Editing a nanobody against a Clostridiaceae DUF4312 family protein

Target, the DUF4312 family protein or one domain of it: MNEELLKEKTLSLTISSEGKTMEELYNSILLKLRKEVYAKAGGYLIQMVPLSFVVKDYHTEEKIEKFLLLFLPKKRVKYFLTAEITVKVKILNSIR

Starting nanobody, numbered sequentially rather than by an antibody scheme: EVQLVESGGGLVQAGGSLRLSCVASGIIDDLPLMAWYRQPPGNERDWVATIMDEITIYADSVKGRFTVSRDNAKNTLYLQMNSLEPEDTATYYCWDFFNGIWGQGTLVTVSS

Backbone model:
Amino acid sequence: MNEELLKEKTLSLTISSEGKTMEELYNSILLKLRKEVYAKAGGYLIQMVPLSFVVKDYHTEEKIEKFLLLFLPKKRVKYFLTAEITVKVKILNSIR
Amino acid sequence: EVQLVESGGGLVQAGGSLRLSCVASGIIDDLPLMAWYRQPPGNERDWVATIMDEITIYADSVKGRFTVSRDNAKNTLYLQMNSLEPEDTATYYCWDFFNGIWGQGTLVTVSS
């Protein structure tokens, strides 16, 4: 394989997302990160290695939802995260 | 390849304390976002606590009893569990966000 076909880049990206659980939040952040890396990579992404993760904003919103019976209120929490994430990526520009 | 290995589980009486460790090994850069999960017998895996950068976040069921911390020089994540209750009985798993990997788990049994 030609060395010009395999590149390394360092990308720094700001990703914002939300989720009703921490798992949803994590998965949404990861999905958005992968999409942005793919868009900026200019090739086929082989590897993504984390270098840093800096929290720019984290907060929650809490709401109490009244349920069919007013005696059983439901507490709803939504998690918000904005992070600056730096990754090193290995990219294959052309398979020819 | 990164591996996560949990340790520190065991049998403890209600009201007791345990400290779990999760050691990350292999090709390690920073692991800025890690979490603890637990799976009670016969149930789904539940989120326990997260550390991201300098922020720690806890599930309501463990707030004030559990403390997550880490030592980046040793690539180790800790979970200090105090005032343990029988409902805390579970296999505890360490999780790393960037690599998407889980440890094999460590069993905590809290007897009444």

All structures and effects on binding described here come from prediction, and none from a laboratory measurement.

As a variant of the starting sequence, D53N is a weaker predicted binder. The nanobody's Asp53, in CDR2, lies against target Val55 and hydrogen bonds to its backbone. Asparagine is similar in size but uncharged, and the variant has no reliable placement on the target. The carboxylate may be the better partner for that exposed strand backbone.

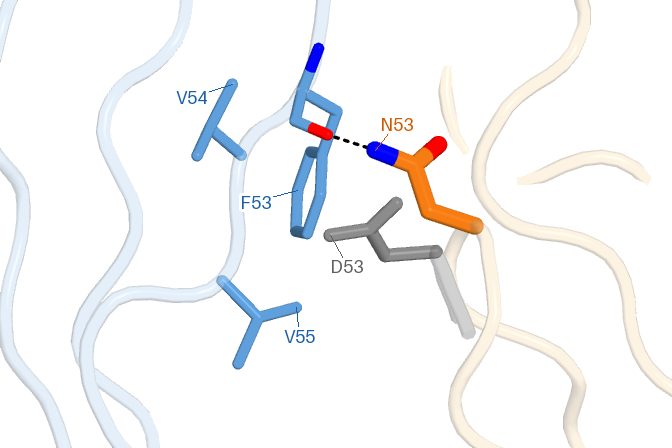
D53N near target Phe53, Val54 and Val55, with the old side chain gray, the new one orange and the target blue. Only one of the repeated predictions is pictured each time, with dashes for its possible hydrogen bonds; a bond that most other predictions lack is treated as absent in the text.

The model suggests that T50K, F97Y and F98Y together leave affinity far lower than before. In the parent sequence, CDR2 Thr50 touches target Met22 and hydrogen bonds to target Tyr26. In CDR3, Phe97 rests on the target's helical Tyr26, Ile29 and Leu30, and Phe98 on its strand residues Pro50, Phe53 and Ile85. The variant's pose is uncertain. A charge and new hydroxyls plausibly suit these largely nonpolar surfaces poorly, though no edit is isolated.

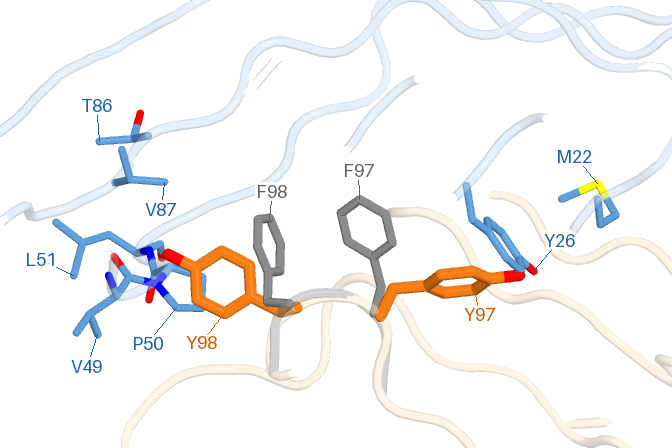
F97Y and F98Y laid onto the earlier pose, with target Met22, Tyr26, Pro50 and nearby residues.

For the D53A, I55A, F98L variant, binding probably deteriorates sharply, and the model cannot settle on a pose. Alanine cannot make Asp53's hydrogen bond, and it shortens CDR2 Ile55, which touches target Val55 and Tyr58. Leucine removes the aromatic ring at nanobody position 98. Any of these losses could matter.

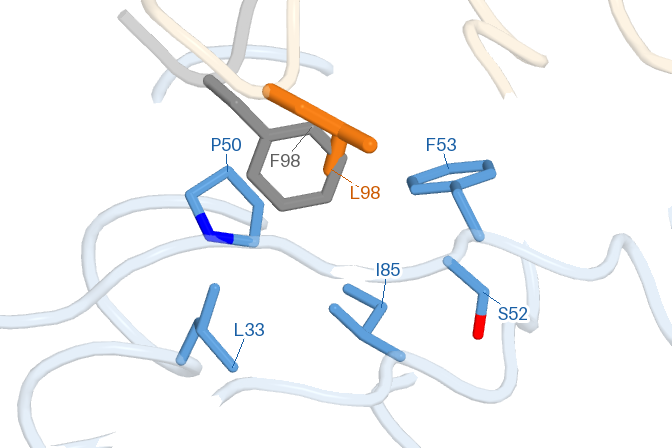
F98L near target Pro50, Phe53 and Ile85.

With D29S and I57P, binding rises, per the model. CDR1 Asp29 only grazes target Val49, Pro50 and Leu51, and serine grazes just Val49 and Pro50. In CDR2, Pro57 keeps Ile57's contact with target Tyr58 but gives up Met22, while the nanobody's Asp53 gains target Val54. Proline may hold CDR2 in a useful shape, but the edits cannot be separated. Both enter the parent sequence.

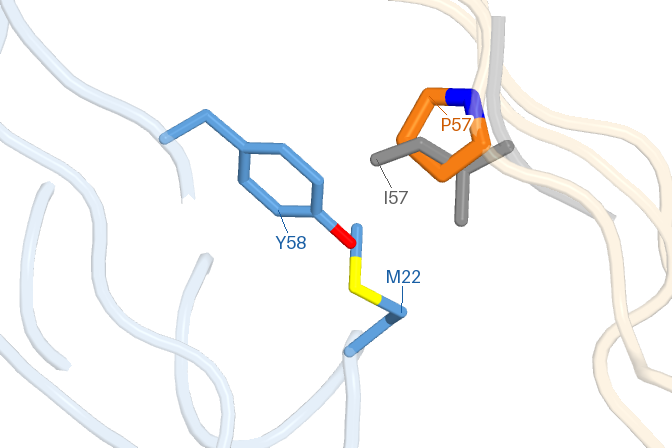
I57P beside target Met22 and Tyr58.

Next come M52Y and I55L, and the predicted call is greatly reduced binding. The parent's CDR2 Met52 fits among target Val55, Tyr58 and Leu81, with Ile55 alongside. The variant has no dependable pose. A rigid tyrosine may not fit where flexible methionine does, though leucine's different branching could also contribute.

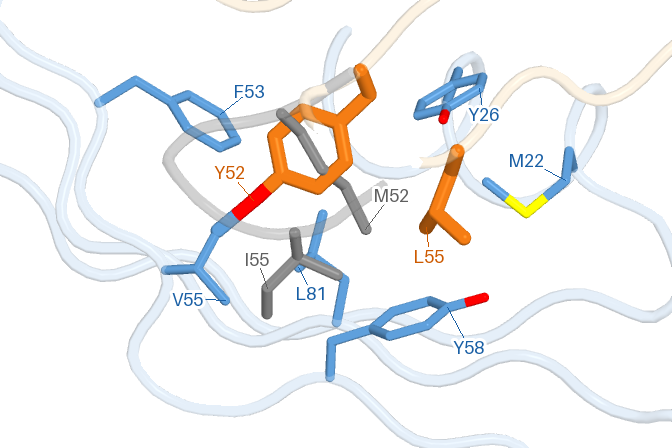
M52Y and I55L near target Val55, Tyr58 and Leu81.

The L33I variant is expected to bind about the same. The nanobody's Leu33, in CDR1, spans target Tyr26 and Phe53. Isoleucine reaches only Phe53, and nanobody Asp53 loses target Val54. Neither lost contact seems essential here, and the parent sequence keeps leucine.

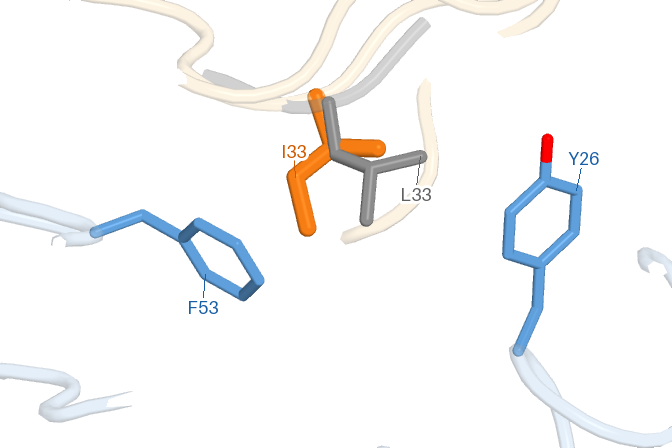
L33I with target Tyr26 and Phe53.

As a variant of the parent sequence, M52L is predicted to bind more weakly. Leucine keeps target Tyr58 and picks up Phe53, but loses Val55 and Leu81. Nearby, nanobody Asp53 loses target Val54, and nanobody Ile55 loses target Val55. Methionine's longer, unbranched chain appears to fit this hollow in a way that hydrophobicity alone cannot supply.

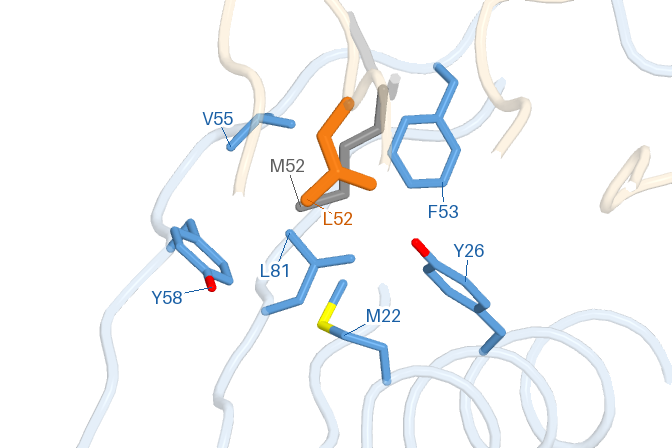
M52L among target Phe53, Val55, Tyr58 and Leu81.

The model suggests that P32L leaves affinity higher than before. CDR1 Pro32 touches target Phe53, whereas leucine lies against Pro50 and Ser52 on the same strand. Its reach may cover that stretch better, and removing proline may also let the loop adjust. Leu32 joins the parent sequence.

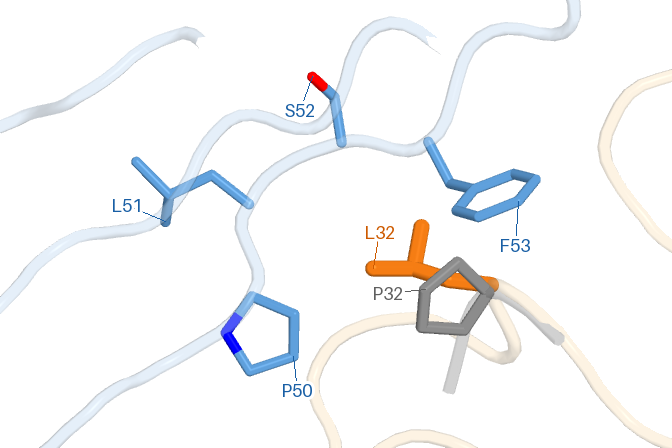
P32L along target Pro50, Leu51, Ser52 and Phe53.

For the L32I variant, binding probably deteriorates. Isoleucine keeps target Pro50 and Ser52 and adds Leu51 and Phe53, but nanobody Thr50 loses target Met22. Branching close to the backbone may shift how the nanobody sits, so touching more of the strand need not help. Leucine stays.

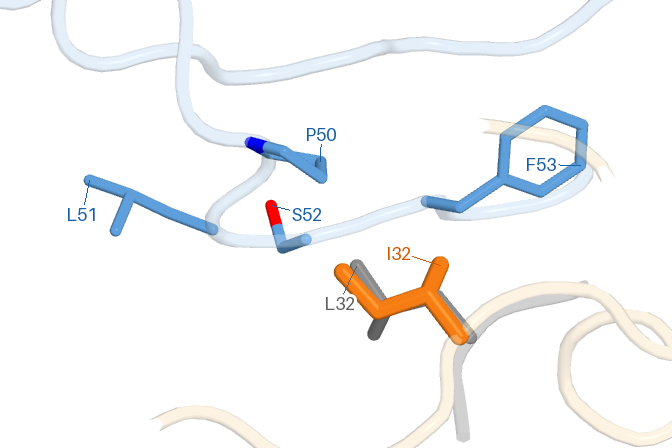
L32I along target Pro50, Leu51, Ser52 and Phe53.

With L33S, T50N and F98W, binding drops steeply, per the model. The nanobody's Ser33 retains target Phe53 but loses Tyr26. Its Asn50 keeps target Met22 and the hydrogen bond to Tyr26, but no longer lies against that ring. Trp98 holds target Pro50 and Ile85 and trades Phe53 for Leu30, Leu33, Met48 and Val87, while nanobody Leu32 loses Pro50. Thinner cover over Tyr26 or a displaced CDR3 could each be responsible.

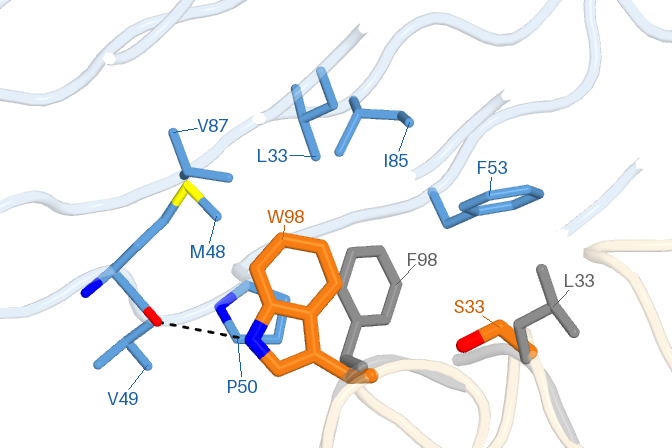
F98W and L33S with target Leu33, Met48, Pro50, Phe53, Ile85 and Val87.

For N99T, the predicted call is essentially no change in binding. Neither asparagine nor threonine at this CDR3 position makes lasting contact with the target, which probably explains the indifference. The parent sequence keeps Asn99.

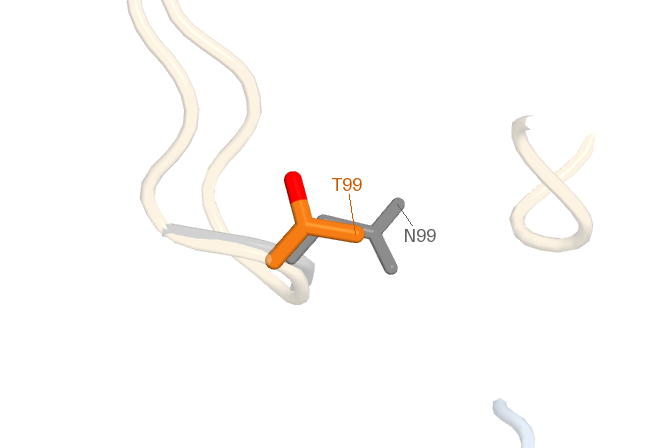
N99T, with no target residue close enough to draw.

The E54R, I55V, G100Q variant is expected to bind the target better. CDR2 position 54 stays clear of the target with either charge, and the nanobody's smaller Val55 preserves the contacts with target Val55 and Tyr58. In CDR3, Gln100 reaches target Leu30, where glycine made no lasting contact. That added surface is a plausible contributor, but it is not tested alone. All three edits are carried forward.

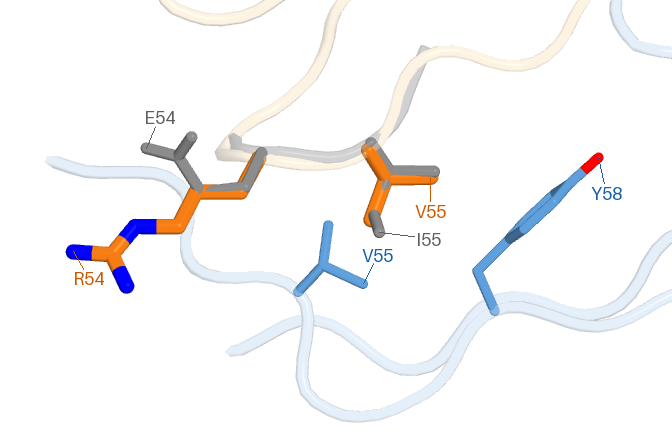
I55V and E54R near target Val55 and Tyr58.

As a variant of this parent sequence, P57L is a weaker predicted binder. Leucine still touches target Tyr58, but the nanobody's Met52 and Val55 both lose that ring, and its Thr50 loses target Met22. Nanobody Asp53 gains target Phe53, evidently without compensating. These scattered shifts support the idea that proline helps by positioning the rest of CDR2.

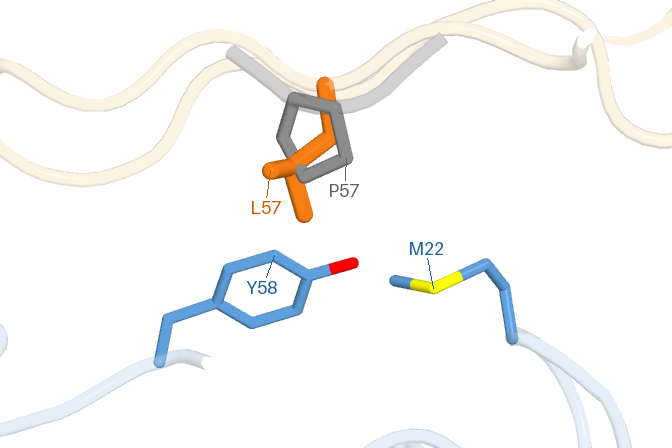
P57L beside target Met22 and Tyr58.

The model suggests that L33W, D53W and P57L leave affinity much lower than before, with no trustworthy pose. Tryptophans replace the leucine between target Tyr26 and Phe53 and the aspartate bonded to the backbone of target Val55. Crowding and a lost hydrogen bond probably add to the cost that P57L shows alone.

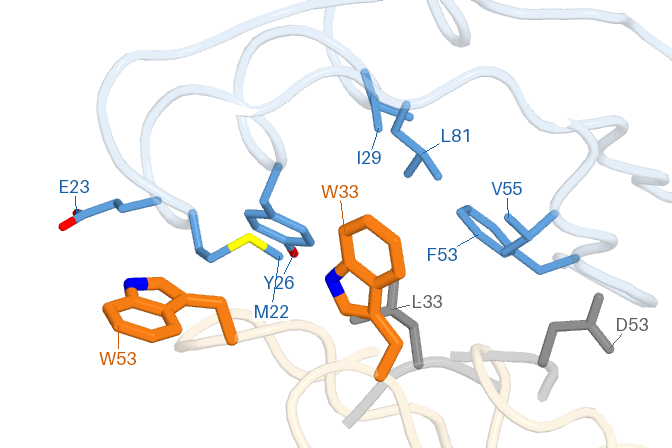
L33W and D53W near target Tyr26, Ile29, Phe53 and Val55.

For the W95F, F97R, F98Y variant, binding probably deteriorates greatly. The parent's CDR3 Trp95 leans on target Tyr26, a contact that phenylalanine does not maintain. Arg97 keeps Tyr26 but loses target Ile29 and Leu30. Tyr98 keeps target Pro50 and meets Met48, hydrogen bonding to its backbone, but leaves Phe53 and Ile85.

The disturbance spreads. Nanobody Thr50 loses target Met22 and its hydrogen bond to Tyr26, nanobody Gln100 loses target Leu30, and framework Asp60 comes near the like-charged target Glu62. Nanobody Met52 gains target Tyr26, and Arg54 bonds to the backbone of target Val55, but such gains apparently cannot replace the aromatic packing.

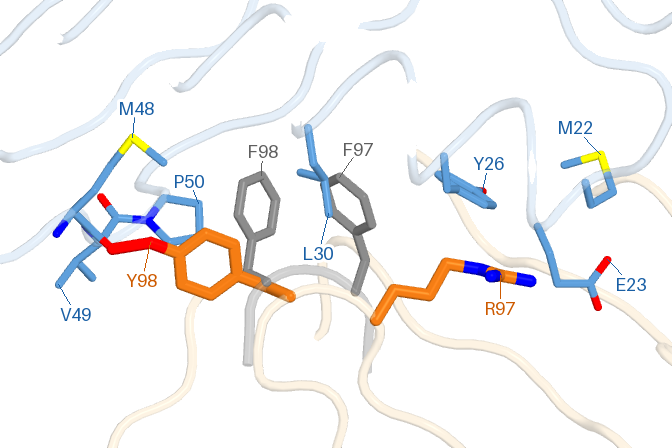
F98Y and F97R near target Tyr26, Leu30, Met48 and Pro50.

With S29T, L32R and F98L, binding falls a long way, per the model. Nanobody position 29 loses its faint touch on target Pro50, and Arg32 exchanges target Pro50 and Ser52 for Phe53. Leu98 retains only target Pro50, and nanobody Met52 loses target Phe53. Weaker packing along the strands is a likely cause, though the edits share the result.

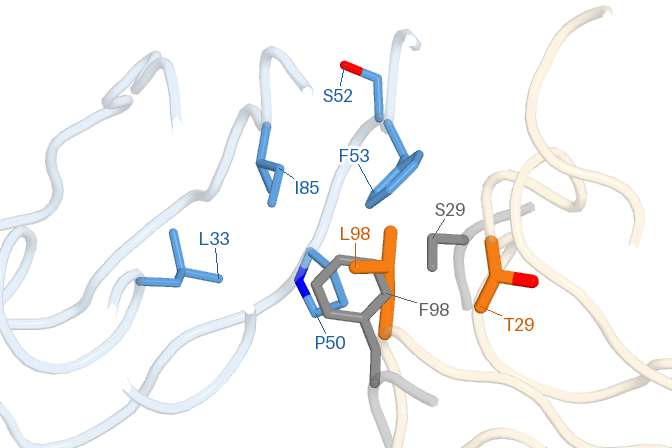
F98L and S29T near target Pro50, Ser52, Phe53 and Ile85.

The best design carries D29S, P32L, E54R, I55V, I57P and G100Q. It is predicted to bind far better than the starting nanobody, with a confidently modelled interface.

Final sequence: EVQLVESGGGLVQAGGSLRLSCVASGIISDLLLMAWYRQPPGNERDWVATIMDRVTPYADSVKGRFTVSRDNAKNTLYLQMNSLEPEDTATYYCWDFFNQIWGQGTLVTVSS

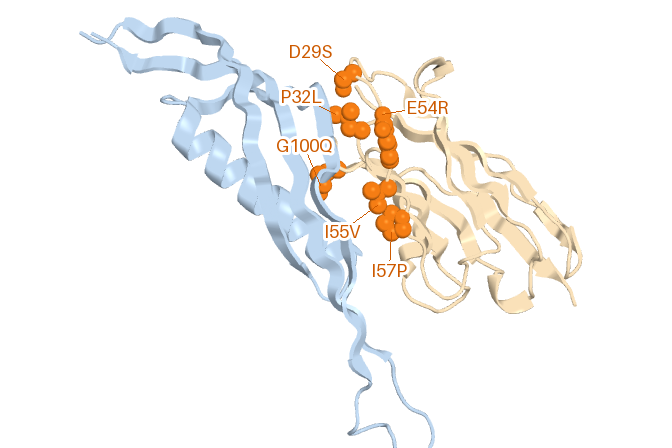
The final complex, with the target pale blue, the nanobody pale orange and the side chains that differ from the start as orange spheres.

The predictions favor a largely hydrophobic nanobody face that spans the target's helix and strands. Trp95 and Phe97 cover target Tyr26, Phe97 extends to Ile29 and Leu30, and Phe98 sits among target Pro50, Phe53 and Ile85. Every variant replacing Phe98 fares far worse, though always alongside other edits. In CDR1, leucine is preferred to proline or isoleucine at 32, while leucine or isoleucine serves at 33. CDR2 does best with flexible methionine at 52, a branched hydrophobic residue such as valine at 55, and proline at 57, all gathered around target Tyr58.

The favored polar anchors are nanobody Asp53 on the backbone of target Val55 and nanobody Thr50 on target Tyr26. Framework Asp60 pairs with target Lys75 and framework Trp47 covers target Met22, although neither is varied. Nanobody position 99 tolerates a small polar swap, and glutamine at 100 adds contact with target Leu30. The predictions argue against even conservative swaps such as M52L, D53N and L32I, and, less directly, against putting charges or bulkier rings into the hydrophobic contacts.